The target was a Sel1 repeat family protein from Vibrio.

Target sequence: MFNKRLTTVTLTGVLAVLLFAKASVGSESSAALSEQHRDVVQVLDEAYGGQPEAQLALAYRYLSGDGVEQNDEKAAEWFETAASAGSPEAQTQLGLMYFSGSGVEVSQAEAVTWIGLAAAQDYDPALDLLHWMSQAAH

Starting antibody Fv, with the heavy and light chains each numbered sequentially: VH: QVQLQQWGAGLLKPSETLSLTCAVYGGDFSKIAVSWIRQPPGKGLEWIGEIRASGTTNYNPSLKSRVTMSVDTSKNQFSLKVSSVTAADTAVYFCARVQRPWGHMDVWGKGTTVTVSS VL: QSVLTQPPSASGTPGQRVSISCSGSSSDLERMTVWWYQQLPGTAPKLLIFSNDKRPSGVPDRFSGSKSGTSASLAISGLRSEDEADYYCAALPQQTYDVVFGTGTKVTVL

Folding the sequences together gives this model.
Amino acid sequence: MFNKRLTTVTLTGVLAVLLFAKASVGSESSAALSEQHRDVVQVLDEAYGGQPEAQLALAYRYLSGDGVEQNDEKAAEWFETAASAGSPEAQTQLGLMYFSGSGVEVSQAEAVTWIGLAAAQDYDPALDLLHWMSQAAH
Amino acid sequence: QVQLQQWGAGLLKPSETLSLTCAVYGGDFSKIAVSWIRQPPGKGLEWIGEIRASGTTNYNPSLKSRVTMSVDTSKNQFSLKVSSVTAADTAVYFCARVQRPWGHMDVWGKGTTVTVSS
Amino acid sequence: QSVLTQPPSASGTPGQRVSISCSGSSSDLERMTVWWYQQLPGTAPKLLIFSNDKRPSGVPDRFSGSKSGTSASLAISGLRSEDEADYYCAALPQQTYDVVFGTGTKVTVL
């Protein structure tokens, strides 16, 4: 019997690990993160123009309400757009949103599917996340 | 390819409630969003609001107090209600599929004419 | 309230180029993408341009869109009699998600 409290703690811990991994990946793409904070207008134009990096940045802006009104549903939509374009970071974030029910209805099947796509690209945070999820199922 | 069919009452008396339905064919309904738009005779387009298959709505602030949108996921249908109608609500009413996340409406219903009598 | 202003009419003879402006009254248009719709008489609107300058499949390349600052433009090159219609710009303000339609332009082919 799997305890809901243990699942909640596991999800919170996994989210913290992904936030650390994002900070590490953000260090590698610090120029992209700097542009996310420079000009919301430019990020919006590029995202609507189909630029996957801008779509990912816009998704994060909706999560935090940075230059746009905070909105988890909008965040999930932009994450899905970037994830469908092959972004492993977006695939991982969208998977977490399905796991927690943030901006989407909870779906473990969708969560595993999206995180698995990121893991298939050897994206370390997704590989770590699948490992933690398999441990939590026990 | 997504297609929309729409219907509803065409002739109303003042103070009645307008009720229209938009059925969605094709696509993955769980990811569909529609907007409702109206056009009074000889005038321009007015956005009424949008609704997602999840039931999440966003209404035009000028109409919000009188507008209710709903979804019936078992029938793949969206509904629009406008309460307390007057002659100013006489228009052709359209439903249109919203292409998320961009927000434009790329598939339109054929329209339903609603006339509010005097 | 955001308002998108268009000229009420435009006209040309077959083969000419016609341009339709779409102007915002505030800086909010700089933050928005612009769409264009064609409405033939007695029909529903049809998406003509999205994301300022992109054409959906099936829209002829003689239709083009552009955006600069608080102004957007639709151009119809090689004007044909079948282009006689009403044209609307539209945009999504990023803070409210309330779609705003322009005032509309009737294009007449002389």
């Amino acid at each position: 019997m799997f305890n809901k409290r243990l699942t909640t703690v596991t999800l919170t811990g996994v989210l913290a690990v992904l936030l650390f991994a994002k900070a590490s990946v953000g260090s590698e793409s610090s120029a992209a993160l700097s542009e996310q904070h420079r000009d919301v207008v430019q990020v919006l134009d590029e995202a609507y123009g189909g630029q996957p990096e801008a779509q990912l940045a816009l998704a994060y802006r909706y999560l935090s309400g940075d230059g746009v009104e905070q909105n988890d549903e909008k965040a999930a939509e932009w994450f899905e757009t970037a994830a469908s374009a092959g972004s492993p970071e977006a695939q991982t974030q969208l998977g977490l949103m399905y796991f927690s029910g943030s901006g989407v209805e909870v779906s473990q099947a969708e969560a595993v599917t999206w995180i698995g796509l990121a893991a298939a690209q050897d994206y370390d945070p997704a590989l770590d996340l699948l490992h933690w999820m398999s441990q939590a199922a026990h | 390819q997504v297609q929309l069919q729409q219907w509803g009452a065409g002739l109303l008396k003042p103070s009645e409630t307008l009720s229209l339905t938009c059925a969605v064919y094709g696509g993955d309904f769980s990811k569909i969003a529609v907007s409702w738009i109206r056009q009074p005779p000889g005038k321009g387009l007015e956005w009424i609001g949008e609704i997602r298959a999840s039931g999440t709505t966003n209404y035009n602030p000028s109409l919000k107090s009188r507008v209710t949108m709903s979804v019936d996921t078992s029938k793949n249908q969206f509904s629009l209600k406008v309460s307390s109608v007057t002659a100013a609500d006489t228009a052709v009413y359209f439903c249109a599929r919203v292409q998320r996340p961009w927000g434009h409406m790329d598939v339109w219903g054929k329209g339903t004419t609603v006339t509010v009598s005097s | 309230q955001s308002v998108l202003t268009q000229p009420p009419s435009a006209s040309g003879t077959p083969g000419q180029r016609v341009s339709i402006s779409c102007s915002g009254s505030s800086s909010d248009l700089e933050r928005m993408t612009v769409w264009w719709y064609q409405q033939l008489p007695g029909t529903a609107p049809k998406l003509l341009i999205f994301s300022n300058d992109k054409r959906p499949s099936g829209v002829p390349d003689r239709f083009s869109g552009s955006k600069s600052g608080t102004s957007a433009s639709l151009a119809i090159s090689g004007l044909r009699s079948e282009d006689e219609a009403d044209y609307y710009c539209a945009a999504l303000p990023q803070q409210t998600y309330d779609v705003v339609f322009g005032t509309g332009t009737k294009v007449t082919v002389l």

All structures and binding outcomes described here were computed, and none was measured in an experiment.

Mutating heavy tryptophan 102 to tyrosine increased the binder's predicted affinity for the target. The tryptophan, in CDR-H3, had rested against target Tyr48. Tyrosine kept that contact, packed against target Trp78 as well, and formed a hydrogen bond with target Gln55. A smaller ring tipped with a hydroxyl apparently suited a site that offered both aromatic and polar partners. This candidate became the current lead.

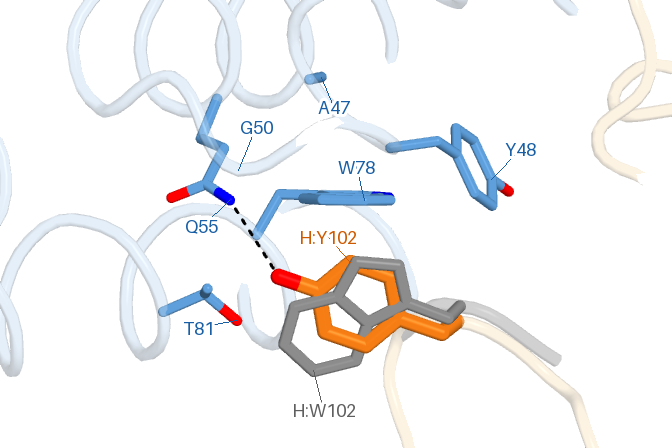
Heavy tryptophan 102 to tyrosine is shown near target Tyr48, Gln55 and Trp78, with the old side chain gray, the new one orange and the target residues blue. These views use one predicted model apiece and draw its polar contacts as dashes; the text goes by what most predictions agree on, which may be fewer bonds.

The next mutation was light tyrosine 97 to phenylalanine, and predicted binding declined. Either ring at this CDR-L3 position lay against target Lys74, so the contacts did not explain the loss. The missing hydroxyl was the only chemical difference, which suggested that the position preferred a polar group. Tyrosine was retained.

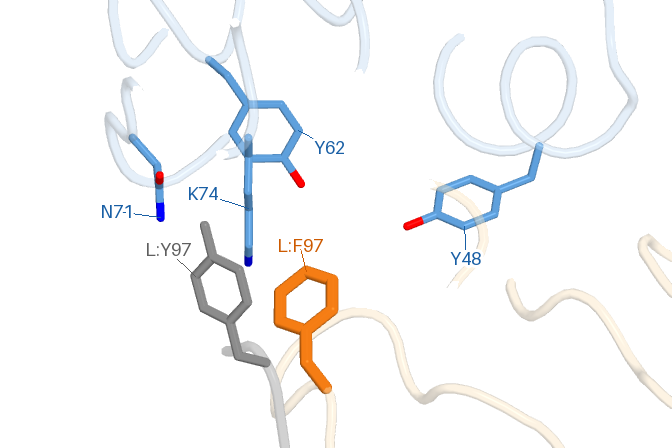
Light tyrosine 97 to phenylalanine is shown beside target Tyr62 and Lys74.

Changing heavy proline 101 to leucine hurt modelled binding severely. The CDR-H3 proline had fitted against Glu77, Trp78 and Thr81 on a target helix, whereas the leucine candidate could not be placed reliably on the target. A longer, branched side chain may have been too large where the loop approached the helix so closely. The mutation was dropped.

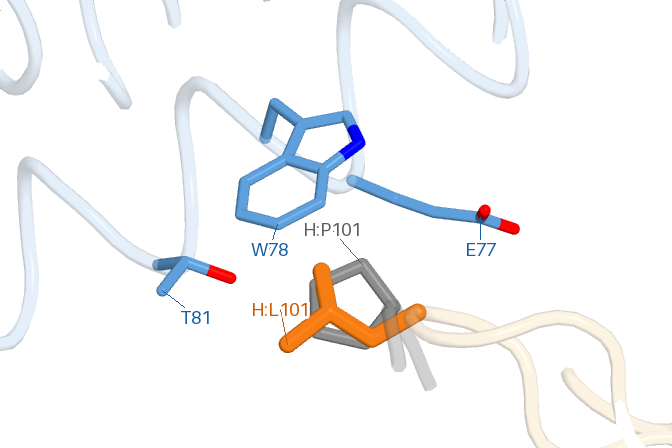
Heavy proline 101 to leucine is shown with target Glu77, Trp78 and Thr81.

For heavy arginine 52 to histidine, computed binding fell far below that of the current lead. From CDR-H2, the arginine had lain against target Glu73 and formed salt bridges with both it and target Glu77. Histidine is shorter and mostly uncharged at neutral pH, so it probably could not serve this acidic pair. No dependable binding arrangement emerged, and arginine stayed.

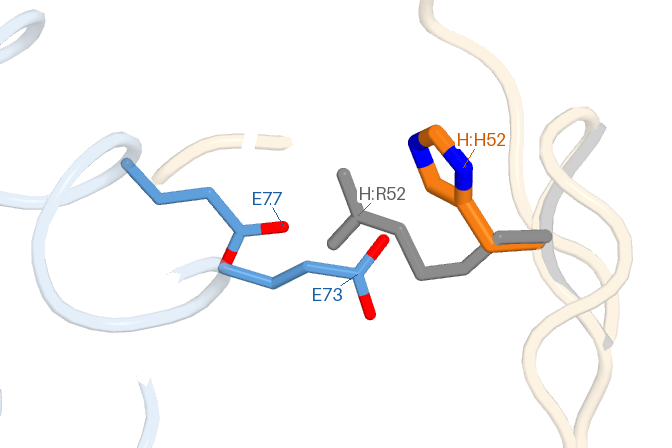
Heavy arginine 52 to histidine is overlaid on the earlier design's pose, beside target Glu73 and Glu77.

Mutating heavy tyrosine 102 to valine greatly decreased predicted affinity and left the binder's placement uncertain. Valine has neither a ring to set against target Tyr48 and Trp78 nor a hydroxyl to offer target Gln55. Since tryptophan had also supported an interface, the site seemed to need the reach and broad face of an aromatic residue. The current lead kept its tyrosine.

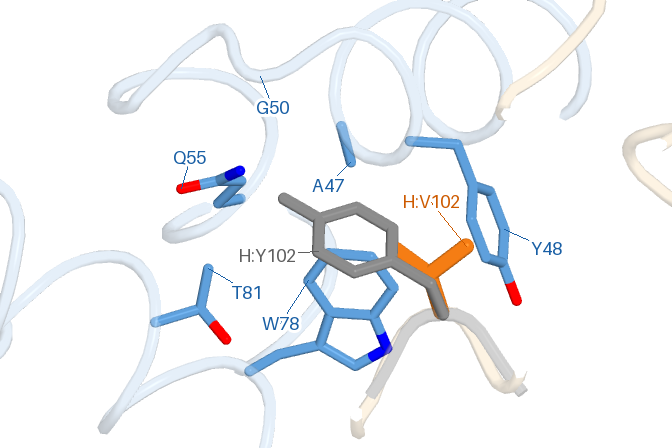
Heavy tyrosine 102 to valine is shown among target Tyr48, Gln55 and Trp78.

Another candidate changed heavy arginine 52 to phenylalanine, and the predicted outcome was a steep decline in binding. The complex was too uncertain for new contacts to be assigned. Phenylalanine supplied bulk but no charge to pair with target Glu73 and Glu77, suggesting that size alone could not replace the salt bridges. It was set aside.

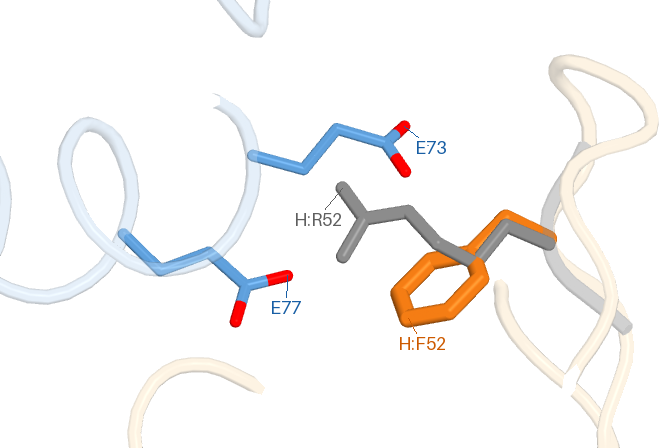
Heavy arginine 52 to phenylalanine is superimposed on the earlier design's pose, near target Glu73 and Glu77.

The light serine 51 to threonine mutation was roughly neutral for predicted binding. The CDR-L2 serine had made a hydrogen bond to the backbone of target Tyr48, while threonine only grazed that residue. The bond therefore appeared to contribute little on balance, as can happen when water is an equally good partner. Serine remained.

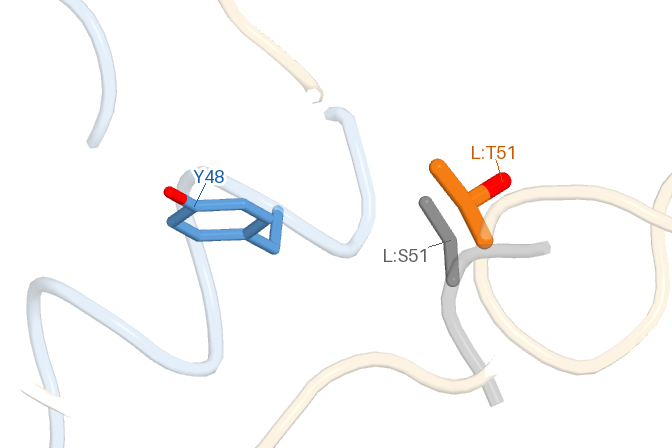
Light serine 51 to threonine is shown next to target Tyr48.

For light glutamine 94 to tyrosine, the result was a large gain in computed binding over the current lead. The CDR-L3 glutamine had packed against target Leu44 and Tyr48. Tyrosine preserved both contacts and added packing and a hydrogen bond with target Asp45, plausibly because its ring covered more of that helix face. Elsewhere, light Lys67 gained a salt bridge to target Asp45, light Leu92 met target Tyr48, and light Tyr97 formed a hydrogen bond with target Tyr62. Part of the benefit may thus have come from a better seating of the whole light chain. This candidate became the current lead.

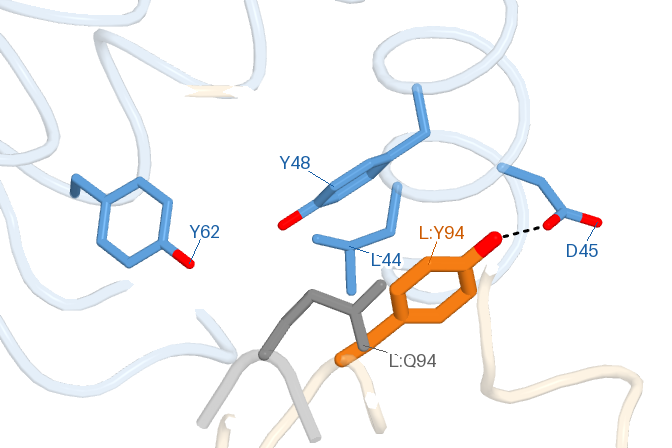
Light glutamine 94 to tyrosine is shown with target Leu44, Asp45, Tyr48 and Tyr62.

Mutating light tyrosine 97 to aspartate increased predicted affinity. The tyrosine's packing against target Lys74 and its hydrogen bond to target Tyr62 gave way to a salt bridge with the same lysine. The gain came even though light Lys67 lost its bridge to target Asp45 and heavy Asp28 now lay near the similarly charged target Glu110. Complementing the lysine's charge seemed more valuable than covering it with a ring, consistent with the poorer result for phenylalanine. Aspartate was carried forward into the current lead.

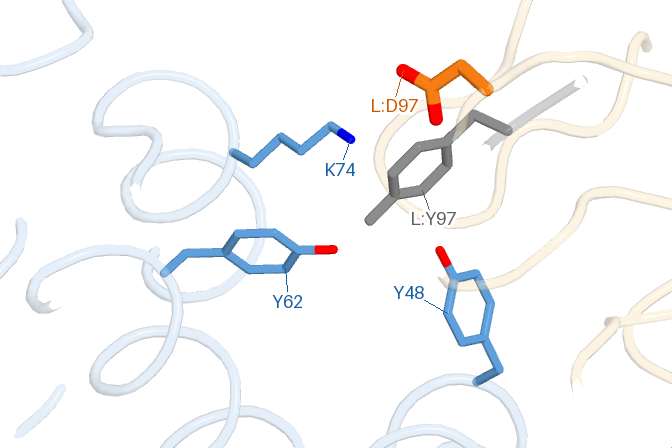
Light tyrosine 97 to aspartate is shown near target Tyr48, Tyr62 and Lys74.

The following mutation was heavy proline 101 to alanine, and modelled binding hardly changed. Alanine still touched target Glu77 and Trp78, but lost target Thr81 while its backbone gained a hydrogen bond to Glu77. Unlike proline, alanine has a backbone NH available for such a bond. Heavy Arg100 also gained a salt bridge with target Glu80. These exchanges may have cancelled out, and proline was kept.

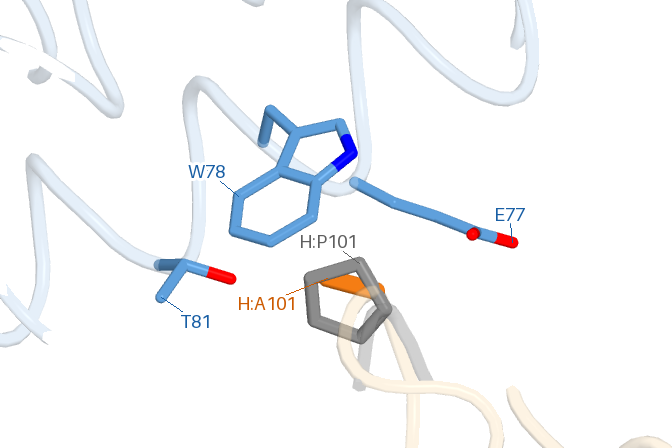
Heavy proline 101 to alanine is shown beside target Glu77, Trp78 and Thr81.

Changing light lysine 54 to asparagine was essentially neutral for predicted binding. The CDR-L2 lysine had leaned on Gly49 in a target loop and bonded to its backbone, whereas the shorter asparagine made no lasting contact with the target. That interaction was apparently dispensable. The current lead stood.

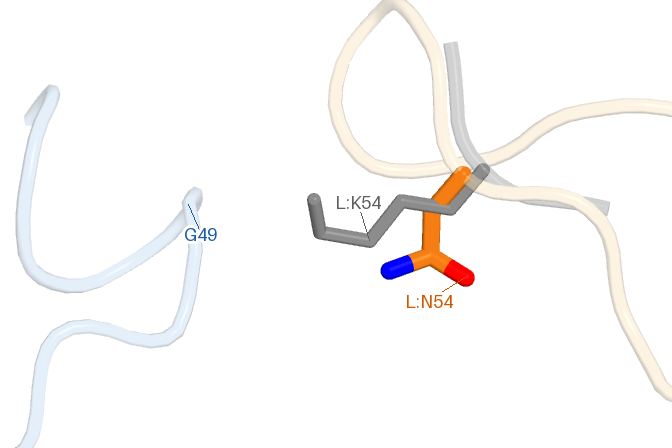
Light lysine 54 to asparagine is shown next to target Gly49.

For light tyrosine 94 to phenylalanine, computed binding was about level with the current lead. Phenylalanine lost the hydrogen bond to target Asp45 but still covered target Leu44, Asp45 and Tyr48. By removing only the hydroxyl, this candidate pointed to the ring as the main source of the earlier gain. Tyrosine stayed in place.

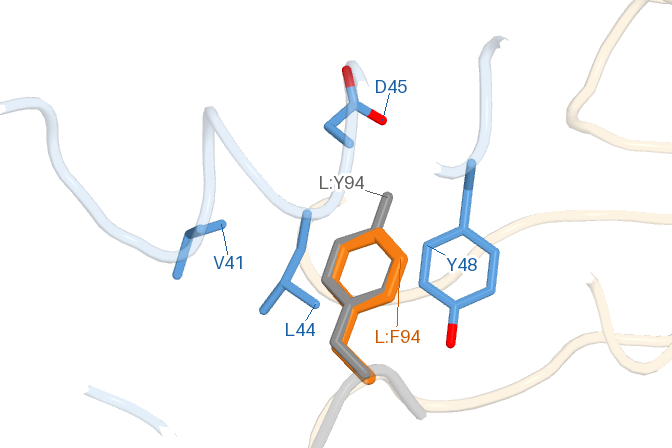
Light tyrosine 94 to phenylalanine is shown with target Val41, Leu44, Asp45 and Tyr48.

Mutating light tyrosine 94 to valine decreased predicted affinity. Valine reached target Leu44 and Tyr48 but made no contact with target Asp45, much like the original glutamine. Hydrophobicity alone seemed insufficient without a ring to span the helix surface, and the mutation was not adopted.

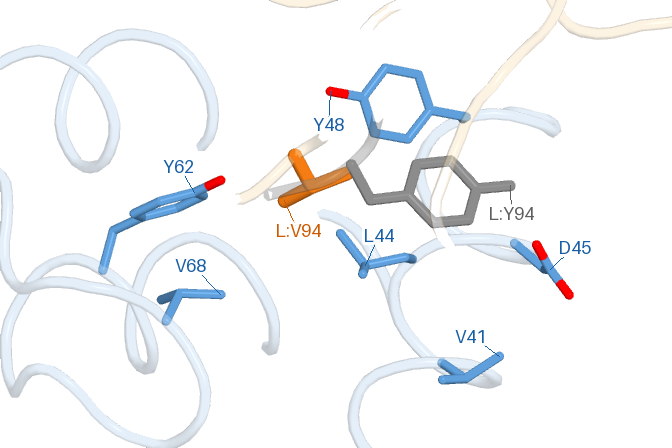
Light tyrosine 94 to valine is shown near target Leu44, Asp45 and Tyr48.

A further candidate changed heavy proline 101 to asparagine, and predicted binding declined sharply. Asparagine kept the packing against target Glu77 and Trp78 and formed hydrogen bonds with target Thr81 and the Glu77 backbone. Heavy Arg100 gained a bridge to target Glu80, and heavy Asp28 no longer sat near target Glu110. However, heavy Tyr102 lost its contact with target Trp78, and light Lys54 its bond to target Gly49. This mixed picture did not readily explain so large a loss. As with leucine, a side chain projecting farther than proline or alanine may have disturbed the loop's fit. Proline was retained.

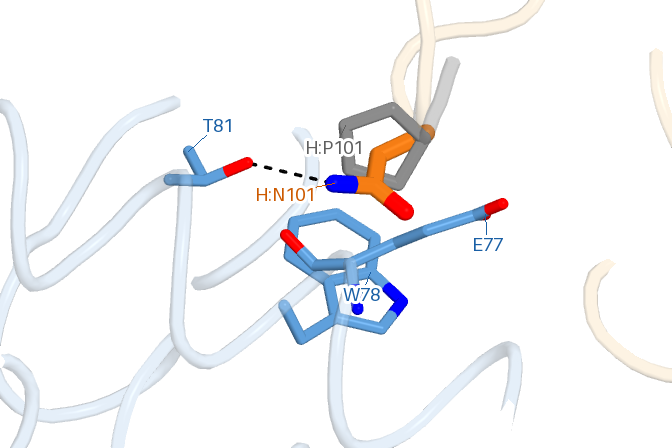
Heavy proline 101 to asparagine is shown against target Glu77, Trp78 and Thr81.

The light threonine 33 to valine mutation made little difference to modelled binding. These side chains are similar in shape, and both rested on target Tyr48 from CDR-L1. The contact probably depended on that shape more than on the hydroxyl. The current lead was unchanged.

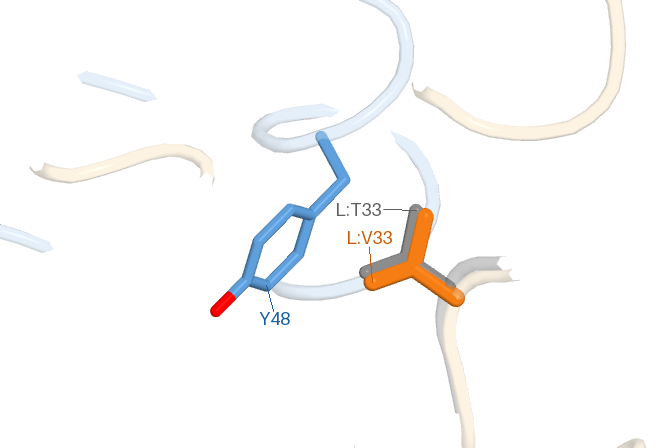
Light threonine 33 to valine is shown beside target Tyr48.

For heavy arginine 52 to isoleucine, the result was a large loss of predicted binding relative to the current lead, with no trustworthy placement on the target. Like histidine and phenylalanine, isoleucine lacks the long, positively charged arm that had bridged target Glu73 and Glu77, the likely reason all three fared so poorly. Arginine was kept.

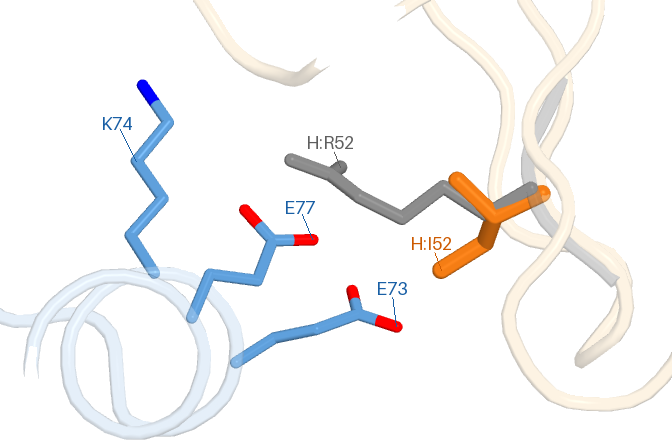
Heavy arginine 52 to isoleucine is overlaid on the earlier design's pose, with target Glu73, Lys74 and Glu77.

The best design overall combined heavy tryptophan 102 to tyrosine, light glutamine 94 to tyrosine and light tyrosine 97 to aspartate. It was predicted to bind far better than the starting antibody, and its interface was modelled with confidence.

Final sequence: VH: QVQLQQWGAGLLKPSETLSLTCAVYGGDFSKIAVSWIRQPPGKGLEWIGEIRASGTTNYNPSLKSRVTMSVDTSKNQFSLKVSSVTAADTAVYFCARVQRPYGHMDVWGKGTTVTVSS VL: QSVLTQPPSASGTPGQRVSISCSGSSSDLERMTVWWYQQLPGTAPKLLIFSNDKRPSGVPDRFSGSKSGTSASLAISGLRSEDEADYYCAALPYQTDDVVFGTGTKVTVL

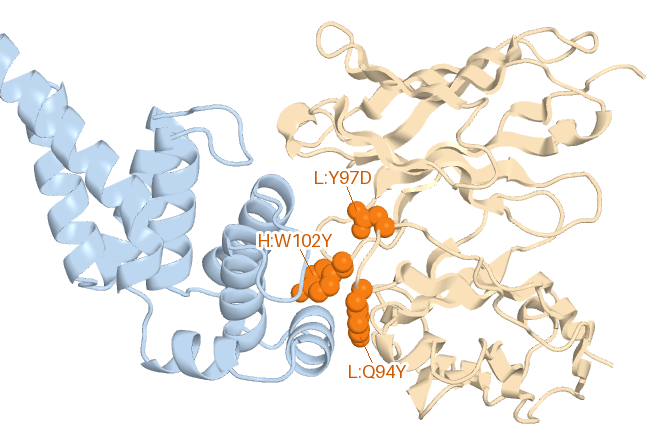
The whole final complex is shown with the target pale blue, the binder pale orange and the side chains that differ from the start as orange spheres.

Taken together, the predictions favored a binder that met the surface around target Tyr48 with aromatic rings and the helix bearing target Glu73, Lys74 and Glu77 with complementary charges. Heavy position 102 did best with tyrosine, which touched target Tyr48 and Trp78 while bonding to Gln55. Light position 94 accepted either tyrosine or phenylalanine across target Leu44, Asp45 and Tyr48. On the charged helix, the preferred partners were heavy Arg52 for the two glutamates and light Asp97 for the lysine, with a compact proline or alanine at heavy position 101. Heavy Lys31 and Arg100 also formed salt bridges, with target Glu80 and Glu77 respectively, although their importance was not tested.

Light positions 33, 51 and 54 each tolerated the one substitution tried, without benefit. The predictions argued against replacing heavy Arg52 with a neutral residue, placing leucine or asparagine at heavy 101, reducing the ring at heavy 102 or light 94 to valine, and offering target Lys74 a purely nonpolar ring from light 97.